The target was a MEDS domain-containing protein from Steroidobacteraceae.

Target sequence: MSNSAHIVHFFRSDEEYVRAAGYFLREGLEAHETCVAVATAEHHRQLDRYLRESGLDPDLLSAEYRYVPLQAEQMLPTFFDAQAGIDQDRFHRQFNQLVIQAASRGQPVRLFGEMVSLLAEQGRPALAIQLEELWNELSRQHSFSLFCAYKVSPFTENPRYRKLLHSIHSHVVCEGA

Starting minibinder sequence: MTKREKALRALMRAKLQFEIALMFYRDFQKSGDTDPDYERILLDMLREKKDNYEDAARALEKA

Co-folded model of the target and the binder:
């Protein structure tokens, strides 16, 4: 029985993004899980709207440490540099502590992230794959559910990279198209 | 939503962000990592989140 699902989702629009990521987060919050969302500032505004329209109060849930929104643009530089690449030790220490804190309520943890999409959009798909592997290692160590989103691009449509992404994820979601 | 309710929600968001930035900085302090560029990134984030939290607290007082 798998204790760590790793979902990848390829989106063409913010509507597709919000529907998939929003459902993932809402499902966890309604099940009383702790949900961590590492998303761009704009996507956070859209996710907040989605959650409020679903009857959830993301500000109250944050005060209860049930919903942990982090800005992907601010998190990425804490372990990634354009010249040096990914610092695996910094990634592991930082997100290990984050997940330990998220798990402190004694409930399952879900993590949604799009930092991999930012790396791919910067022309660094090999680093996006490396980050996916780091997420997998962390999720096996801590048994949390993981959902990663990519904006559709030549990278995500390239058969070689598509095959590789499928090999490192337990479930692949593609809406429309 | 009232001005006070909006201010309270902003305070709740800012408090969480500050606490997480502080957790990252405390972990850096314990880690033995001495890279000043990495410390600057974490300190800049911590300063921003602390300032946002203090601003939200002042806004709630005036709401």
């Amino acid at each position: 029985m798998s204790n760590s699902a790793h979902i990848v989702h390829f989106f063409r629009s913010d509507e597709e993004y919000v529907r998939a990521a929003g459902y993932f987060l809402r499902e966890g919050l309604e099940a009383h899980e702790t949900c961590v969302a590492v998303a761009t500032a704009e996507h956070h505004r859209q996710l907040d709207r989605y959650l409020r329209e679903s009857g959830l109060d993301p500000d109250l849930l944050s005060a209860e440490y049930r919903y942990v929104p982090l800005q992907a643009e601010q998190m990425l530089p804490t372990f990634f540099d354009a010249q040096a690449g990914i610092d695996q030790d910094r990634f592991h220490r930082q997100f290990n502590q984050l997940v330990i804190q998220a798990a402190s309520r004694g409930q399952p943890v879900r993590l949604f992230g799009e930092m991999v999409s930012l790396l791919a959009e910067q022309g660094r798909p090999a680093l996006a794959i490396q980050l996916e592997e780091l997420w997998n290692e962390l999720s096996r160590q801590h048994s949390f559910s993981l959902f990663c989103a990519y904006k559709v691009s030549p990278f995500t449509e390239n058969p070689r990279y598509r095959k590789l992404l499928h090999s490192i994820h337990s479930h692949v979601v593609c809406e429309g198209a | 939503m009232t001005k006070r309710e909006k201010a309270l929600r902003a305070l709740m968001r800012a408090k969480l962000q500050f606490e997480i930035a502080l957790m990252f900085y405390r972990d850096f302090q314990k880690s033995g990592d001495t890279d000043p560029d990495y410390e600057r990134i974490l300190l800049d984030m911590l300063r921003e989140k602390k300032d946002n939290y203090e601003d939200a607290a002042r806004a709630l007082e005036k709401a």

All structures and binding outcomes described here were computational predictions, and none was measured.

The first design, R13K/Q17Y, ranked far lower than the starting sequence. In the binder's first helix, R13 had formed a salt bridge with target D59, and Q17 had hydrogen-bonded to the backbone of target P69. The variant could not be placed reliably on the target, so neither the new contacts nor the substitution responsible could be identified.

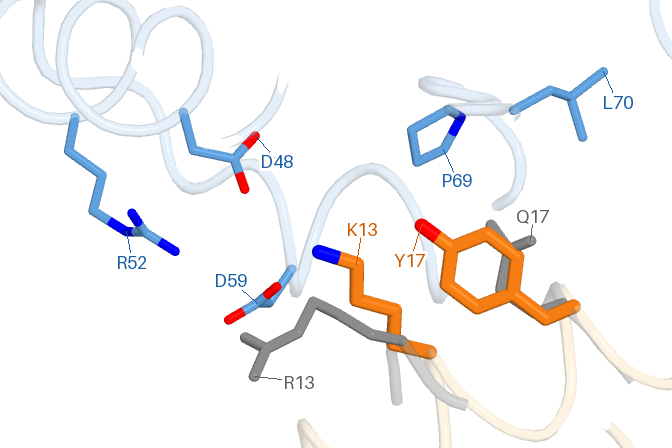
R13K/Q17Y near target D48, R52, D59 and P69, with old side chains gray, new ones orange and target residues blue. In every panel, a dashed line is a polar contact in that particular model; the text goes by what most predictions agree on, which may be fewer bonds.

Y38W/K49E, in the second helix, was predicted to diminish binding sharply. Y38 had rested against target T78 and R90, whereas tryptophan kept only R90. E49 preserved the hydrogen bond to target Q74 despite reversing the charge. Elsewhere, binder D33 lost its salt bridge to target R90, while binder R13 gained contacts. Either the bulkier ring or the new charge could have been at fault.

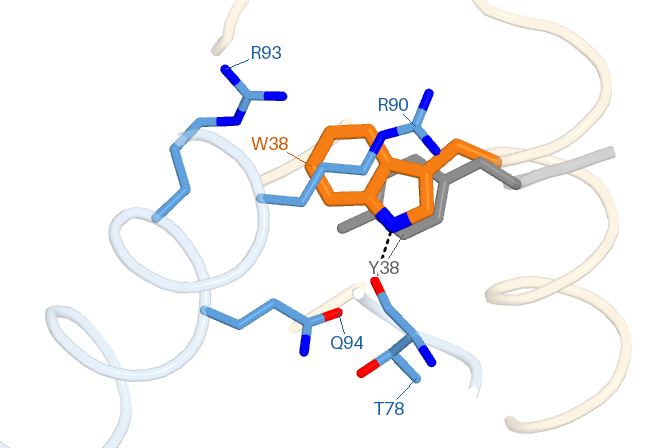
Y38W beside target T78, R90, R93 and Q94.

D27L ranked higher and became the parent sequence. The aspartate, late in the first helix, had touched target Q97; leucine lay against both Q97 and R93, although binder M23 lost contact with target Q101. Arginine and glutamine have polar tips on hydrocarbon stems, and leucine probably covered those stems without the cost of partly burying a charge.

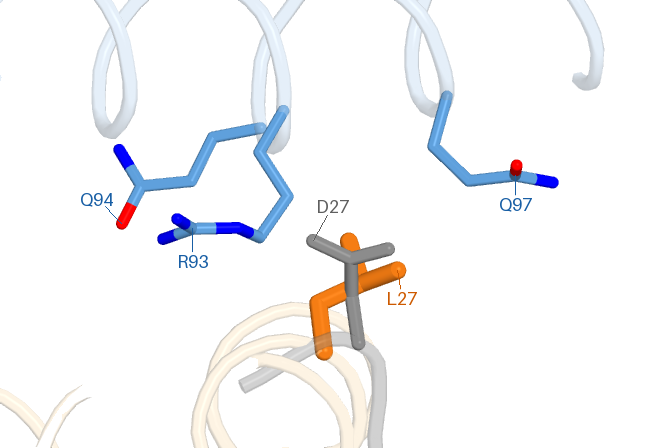
D27L with target R93, Q94 and Q97.

L27Y ranked lower than this new parent. Tyrosine retained the contacts with target R93 and Q97 and added a hydrogen bond to Q97. An exposed hydrogen bond often gains little because water competes for it, and the broad ring may have fitted less well than leucine.

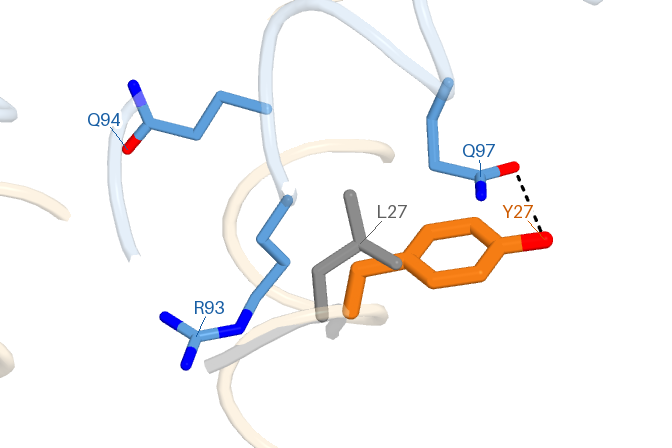
L27Y with target R93, Q94 and Q97.

A10K/L46V was predicted to boost binding, and both substitutions joined D27L in the parent sequence. A10, in the first helix, had made no lasting target contact, but lysine formed a salt bridge with target D59, despite also approaching the positive R52. Position 46, in the second helix, had no stable contact as either leucine or valine. The salt bridge was the likelier explanation, though the substitutions were not tested separately.

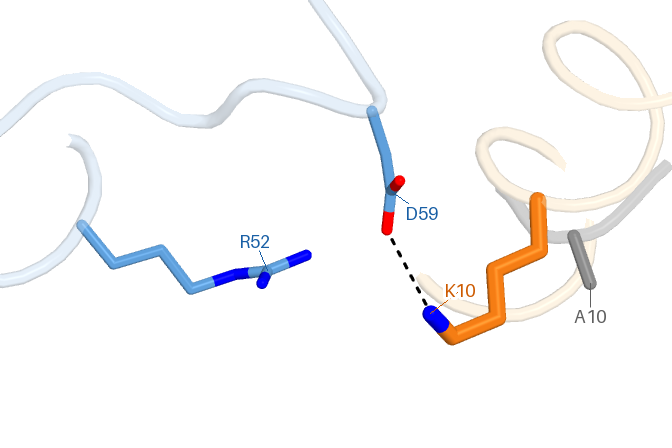
A10K near target R52 and D59.

M12F left the ranking essentially unchanged. Methionine and phenylalanine each touched target A63 from the first helix, so the aromatic ring seemed to find no further surface to use.

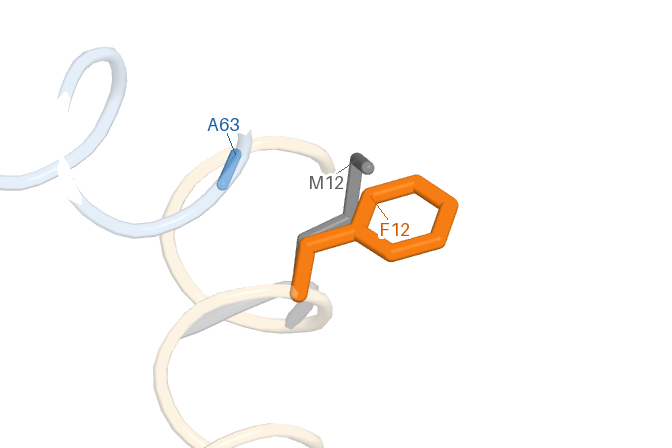
M12F beside target A63.

D33E, in the loop between the binder's helices, also ranked level with the parent sequence. The longer glutamate kept the salt bridge to target R90 and added one to R93, but came close to the negative D87 of the target. The attraction and repulsion may have cancelled.

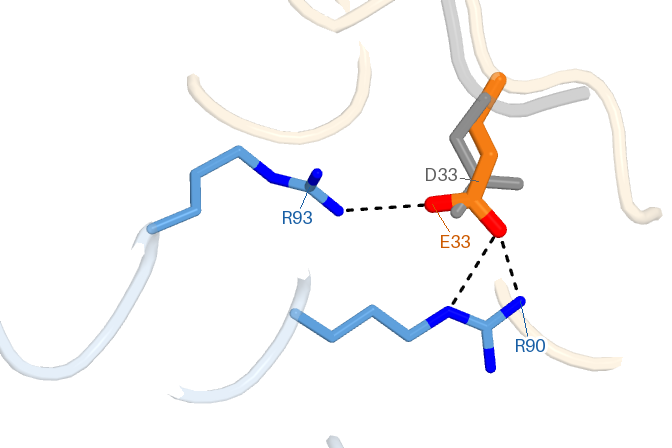
D33E with target R90 and R93.

Q17R/F24L was predicted to diminish binding. R17 kept glutamine's hydrogen bond to the backbone of target P69 and also touched Q71, while L24 met target M75 and Q94 as phenylalanine had. Contacts shifted earlier in the first helix: binder M12 and R13 gained packing, but K10 lost its salt bridge to target D59. That rearrangement may have contributed to the decline.

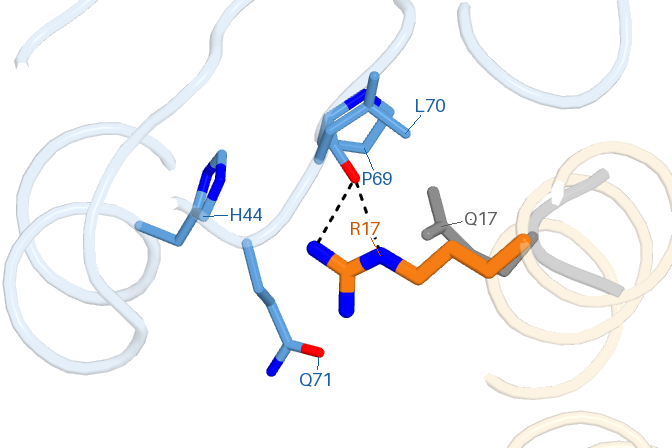
Q17R near target H44, P69, L70 and Q71.

F24L/L27I made little difference to predicted binding. L24 again contacted target M75 and Q94, and I27 took over leucine's contacts with R93 and Q97. A few others slipped, including binder I20 with target L98 and binder M45 with target M75. Aliphatic side chains thus appeared acceptable at both substituted positions, which suggested, without proving, that Q17R had caused the previous design's decline.

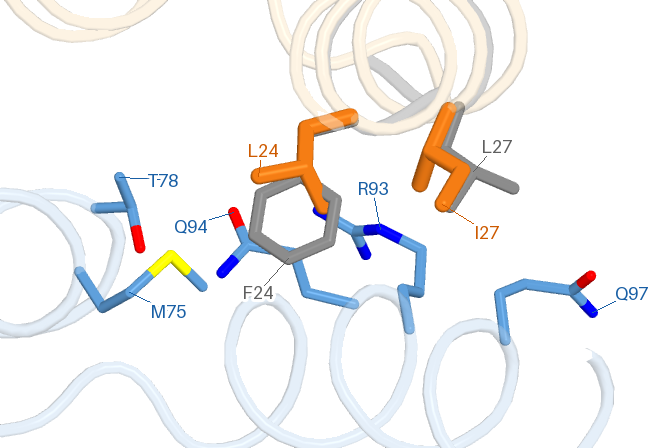
F24L/L27I among target M75, T78, R93, Q94 and Q97.

F28Y ranked about the same as the parent sequence. Either ring only grazed target R93 from late in the first helix, so the added hydroxyl apparently had little to offer.

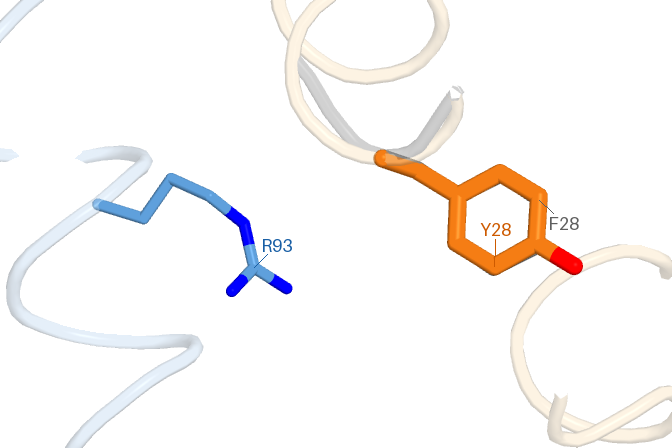
F28Y near target R93.

M1R/L27D ranked far lower. The N-terminal methionine had only brushed target D57, and arginine found no consistent partner. Restoring aspartate at position 27 kept the contact with target Q97 but gave up R93; binder Y38 also lost a hydrogen bond to R93, and binder M45 left target M75. Given the earlier gain from D27L alone, its reversal probably explained much of the drop, although M1R may have added to it.

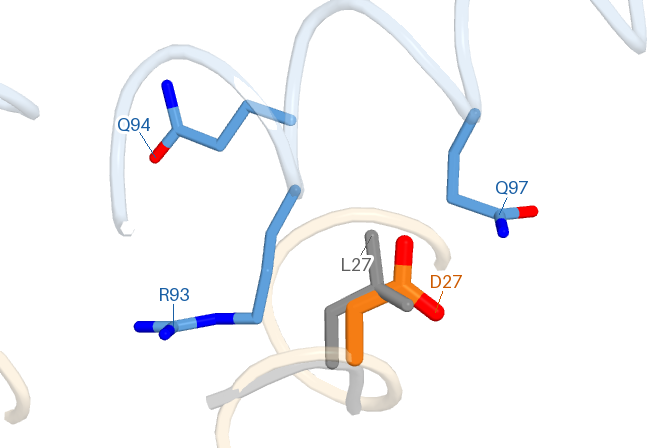
L27D with target R93, Q94 and Q97.

K62A had no appreciable effect on the ranking. Neither residue made a persistent target contact from the end of the second helix, consistent with a position outside the interface.

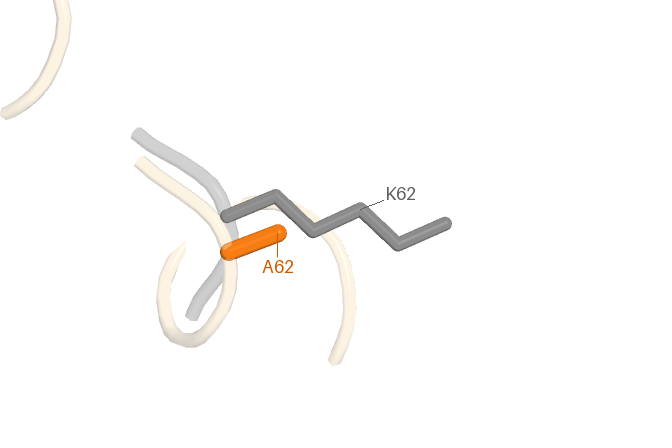
K62A, with no target residue close enough to be drawn.

L16T/F24Y was predicted to diminish binding. In the first helix, L16 had lain against target S62 and Y65, and the shorter threonine reached only Y65. Y24 still met target M75 and Q94, but binder I20 and M23 both lost target L98, and binder M45 lost M75. Each substitution added a hydroxyl to a nonpolar part of the binding face, and either might have loosened the hydrophobic packing.

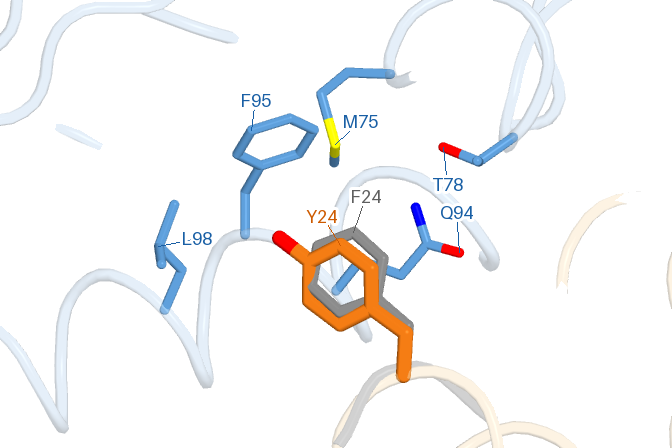
F24Y among target M75, T78, Q94, F95 and L98.

M12R ranked alongside the parent sequence. Arginine touched target A63 just as methionine had. With both an aromatic and a charged replacement tolerated, binder position 12 looked like a permissive edge of the interface.

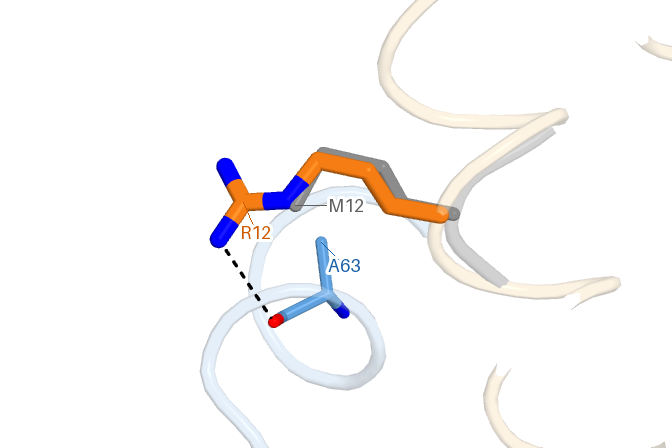
M12R beside target A63.

For F24H/I41M, predicted binding was greatly diminished. H24 retained the contacts with target M75 and Q94, and M41, in the second helix, retained isoleucine's with P77 and T78. Elsewhere, some contacts were gained, but binder K10 lost its salt bridge to target D59 and binder I20 lost target L98. A polar histidine beside M75 was a plausible cause, in keeping with the design containing F24Y, but the more flexible methionine could not be excluded.

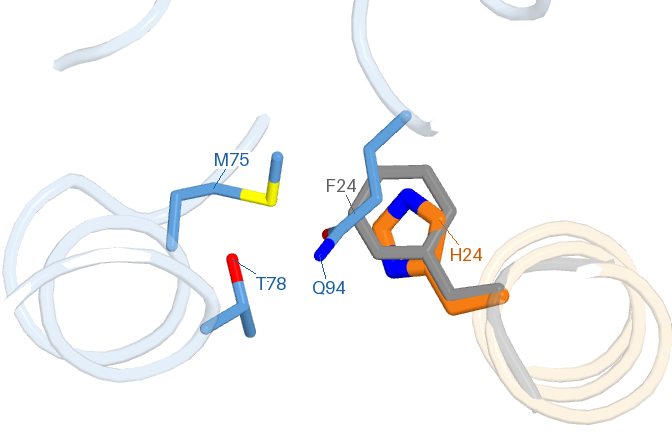
F24H near target M75, T78 and Q94.

F28Y/D35N left predicted binding about where it was. Y28 again just skimmed target R93. In the binder's loop, D35 had formed a salt bridge with target R90, which neutral asparagine scarcely reached, while binder L16 picked up target V68. Since F28Y alone had been neutral, this salt bridge seemed dispensable, perhaps because binder D33 still paired with R90.

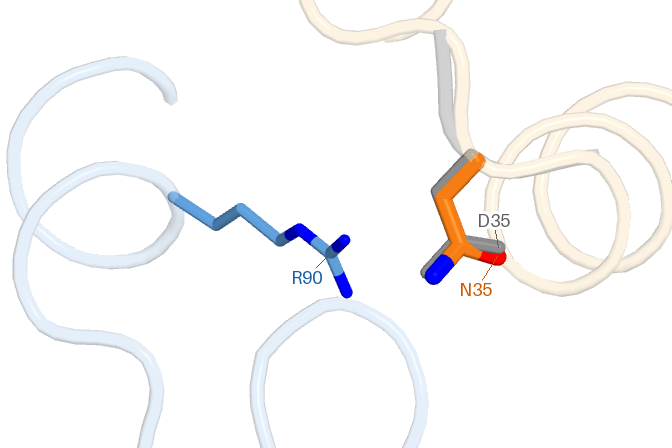
D35N beside target R90.

L27P/Y38Q ranked lower. Proline kept leucine's contact with target R93 but lost Q97. Q38 still lay against target T78 and R90, exchanging tyrosine's hydrogen bonds to R93 and Q94 for bonds to R90 and the T78 backbone. Binder I20 also lost target L98. Proline lacks the backbone NH that helps hold a helix together and may have distorted this one, though losing the aromatic ring at 38 could also have mattered.

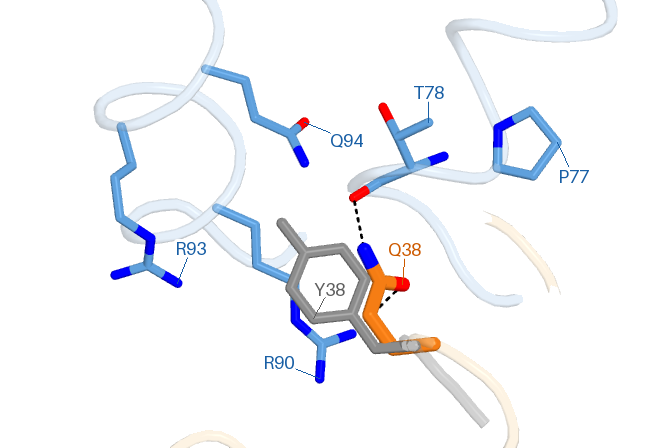
Y38Q among target P77, T78, R90, R93 and Q94.

Y38F ranked roughly equal to the parent sequence. Phenylalanine maintained the packing against target T78 and R90 but could not hydrogen-bond to R93 or Q94, and binder I41 lost its contact with T78. The hydroxyl therefore appeared expendable, and the ring's packing probably supplied most of this position's contribution.

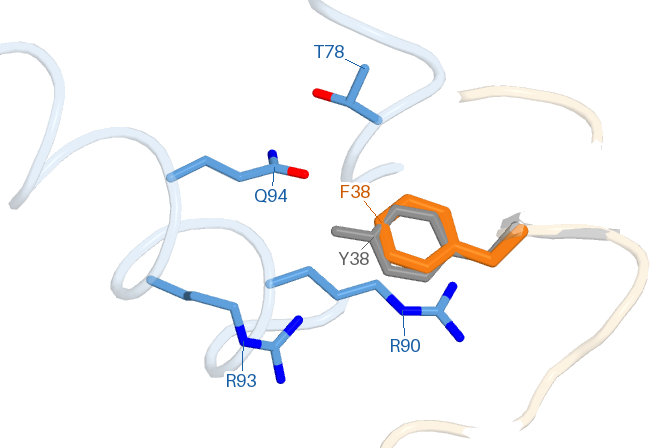
Y38F among target T78, R90, R93 and Q94.

The best design overall carried A10K/D27L/L46V. It ranked far higher than the starting sequence, and its interface was predicted with confidence.

Final sequence: MTKREKALRKLMRAKLQFEIALMFYRLFQKSGDTDPDYERILLDMVREKKDNYEDAARALEKA

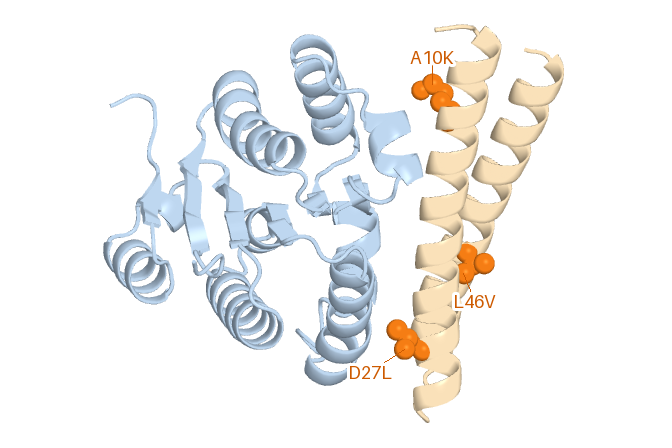
The final complex, with the target pale blue, the binder pale orange and the side chains that differ from the start as orange spheres.

The predictions favored a binder with a hydrophobic central face and charged ends. The clearest preference was at binder position 27, for a medium-sized aliphatic side chain against target R93 and Q97: leucine outranked aspartate and tyrosine, and isoleucine appeared acceptable. Binder position 24 suited phenylalanine or leucine against target M75, and position 38 suited tyrosine or phenylalanine against target T78 and R90. Binder L16, I20, M23, I41, L42 and M45 completed the nonpolar face, although none was varied alone.

At one end, the predictions favored positive side chains at binder positions 9, 10 and 13 facing target D48, D57 and D59, with direct support only from paired substitutions. At the other, aspartate or glutamate served at binder position 33 beside target R90. Binder Q17 supplied a hydrogen bond to the target's P69 backbone, and binder E48 and K49 bonded to target Q74. Binder positions 12, 28, 35 and 62 tolerated the substitutions tried.

Besides aspartate or tyrosine at 27, the features to avoid came from lower-ranking pairs and so were less certain: polar rings at 24, proline at 27, threonine at 16, larger residues at 17, lysine at 13, methionine at 41, tryptophan or glutamine at 38, and glutamate at 49. An extra hydrogen bond or salt bridge was not in itself enough to boost predicted binding.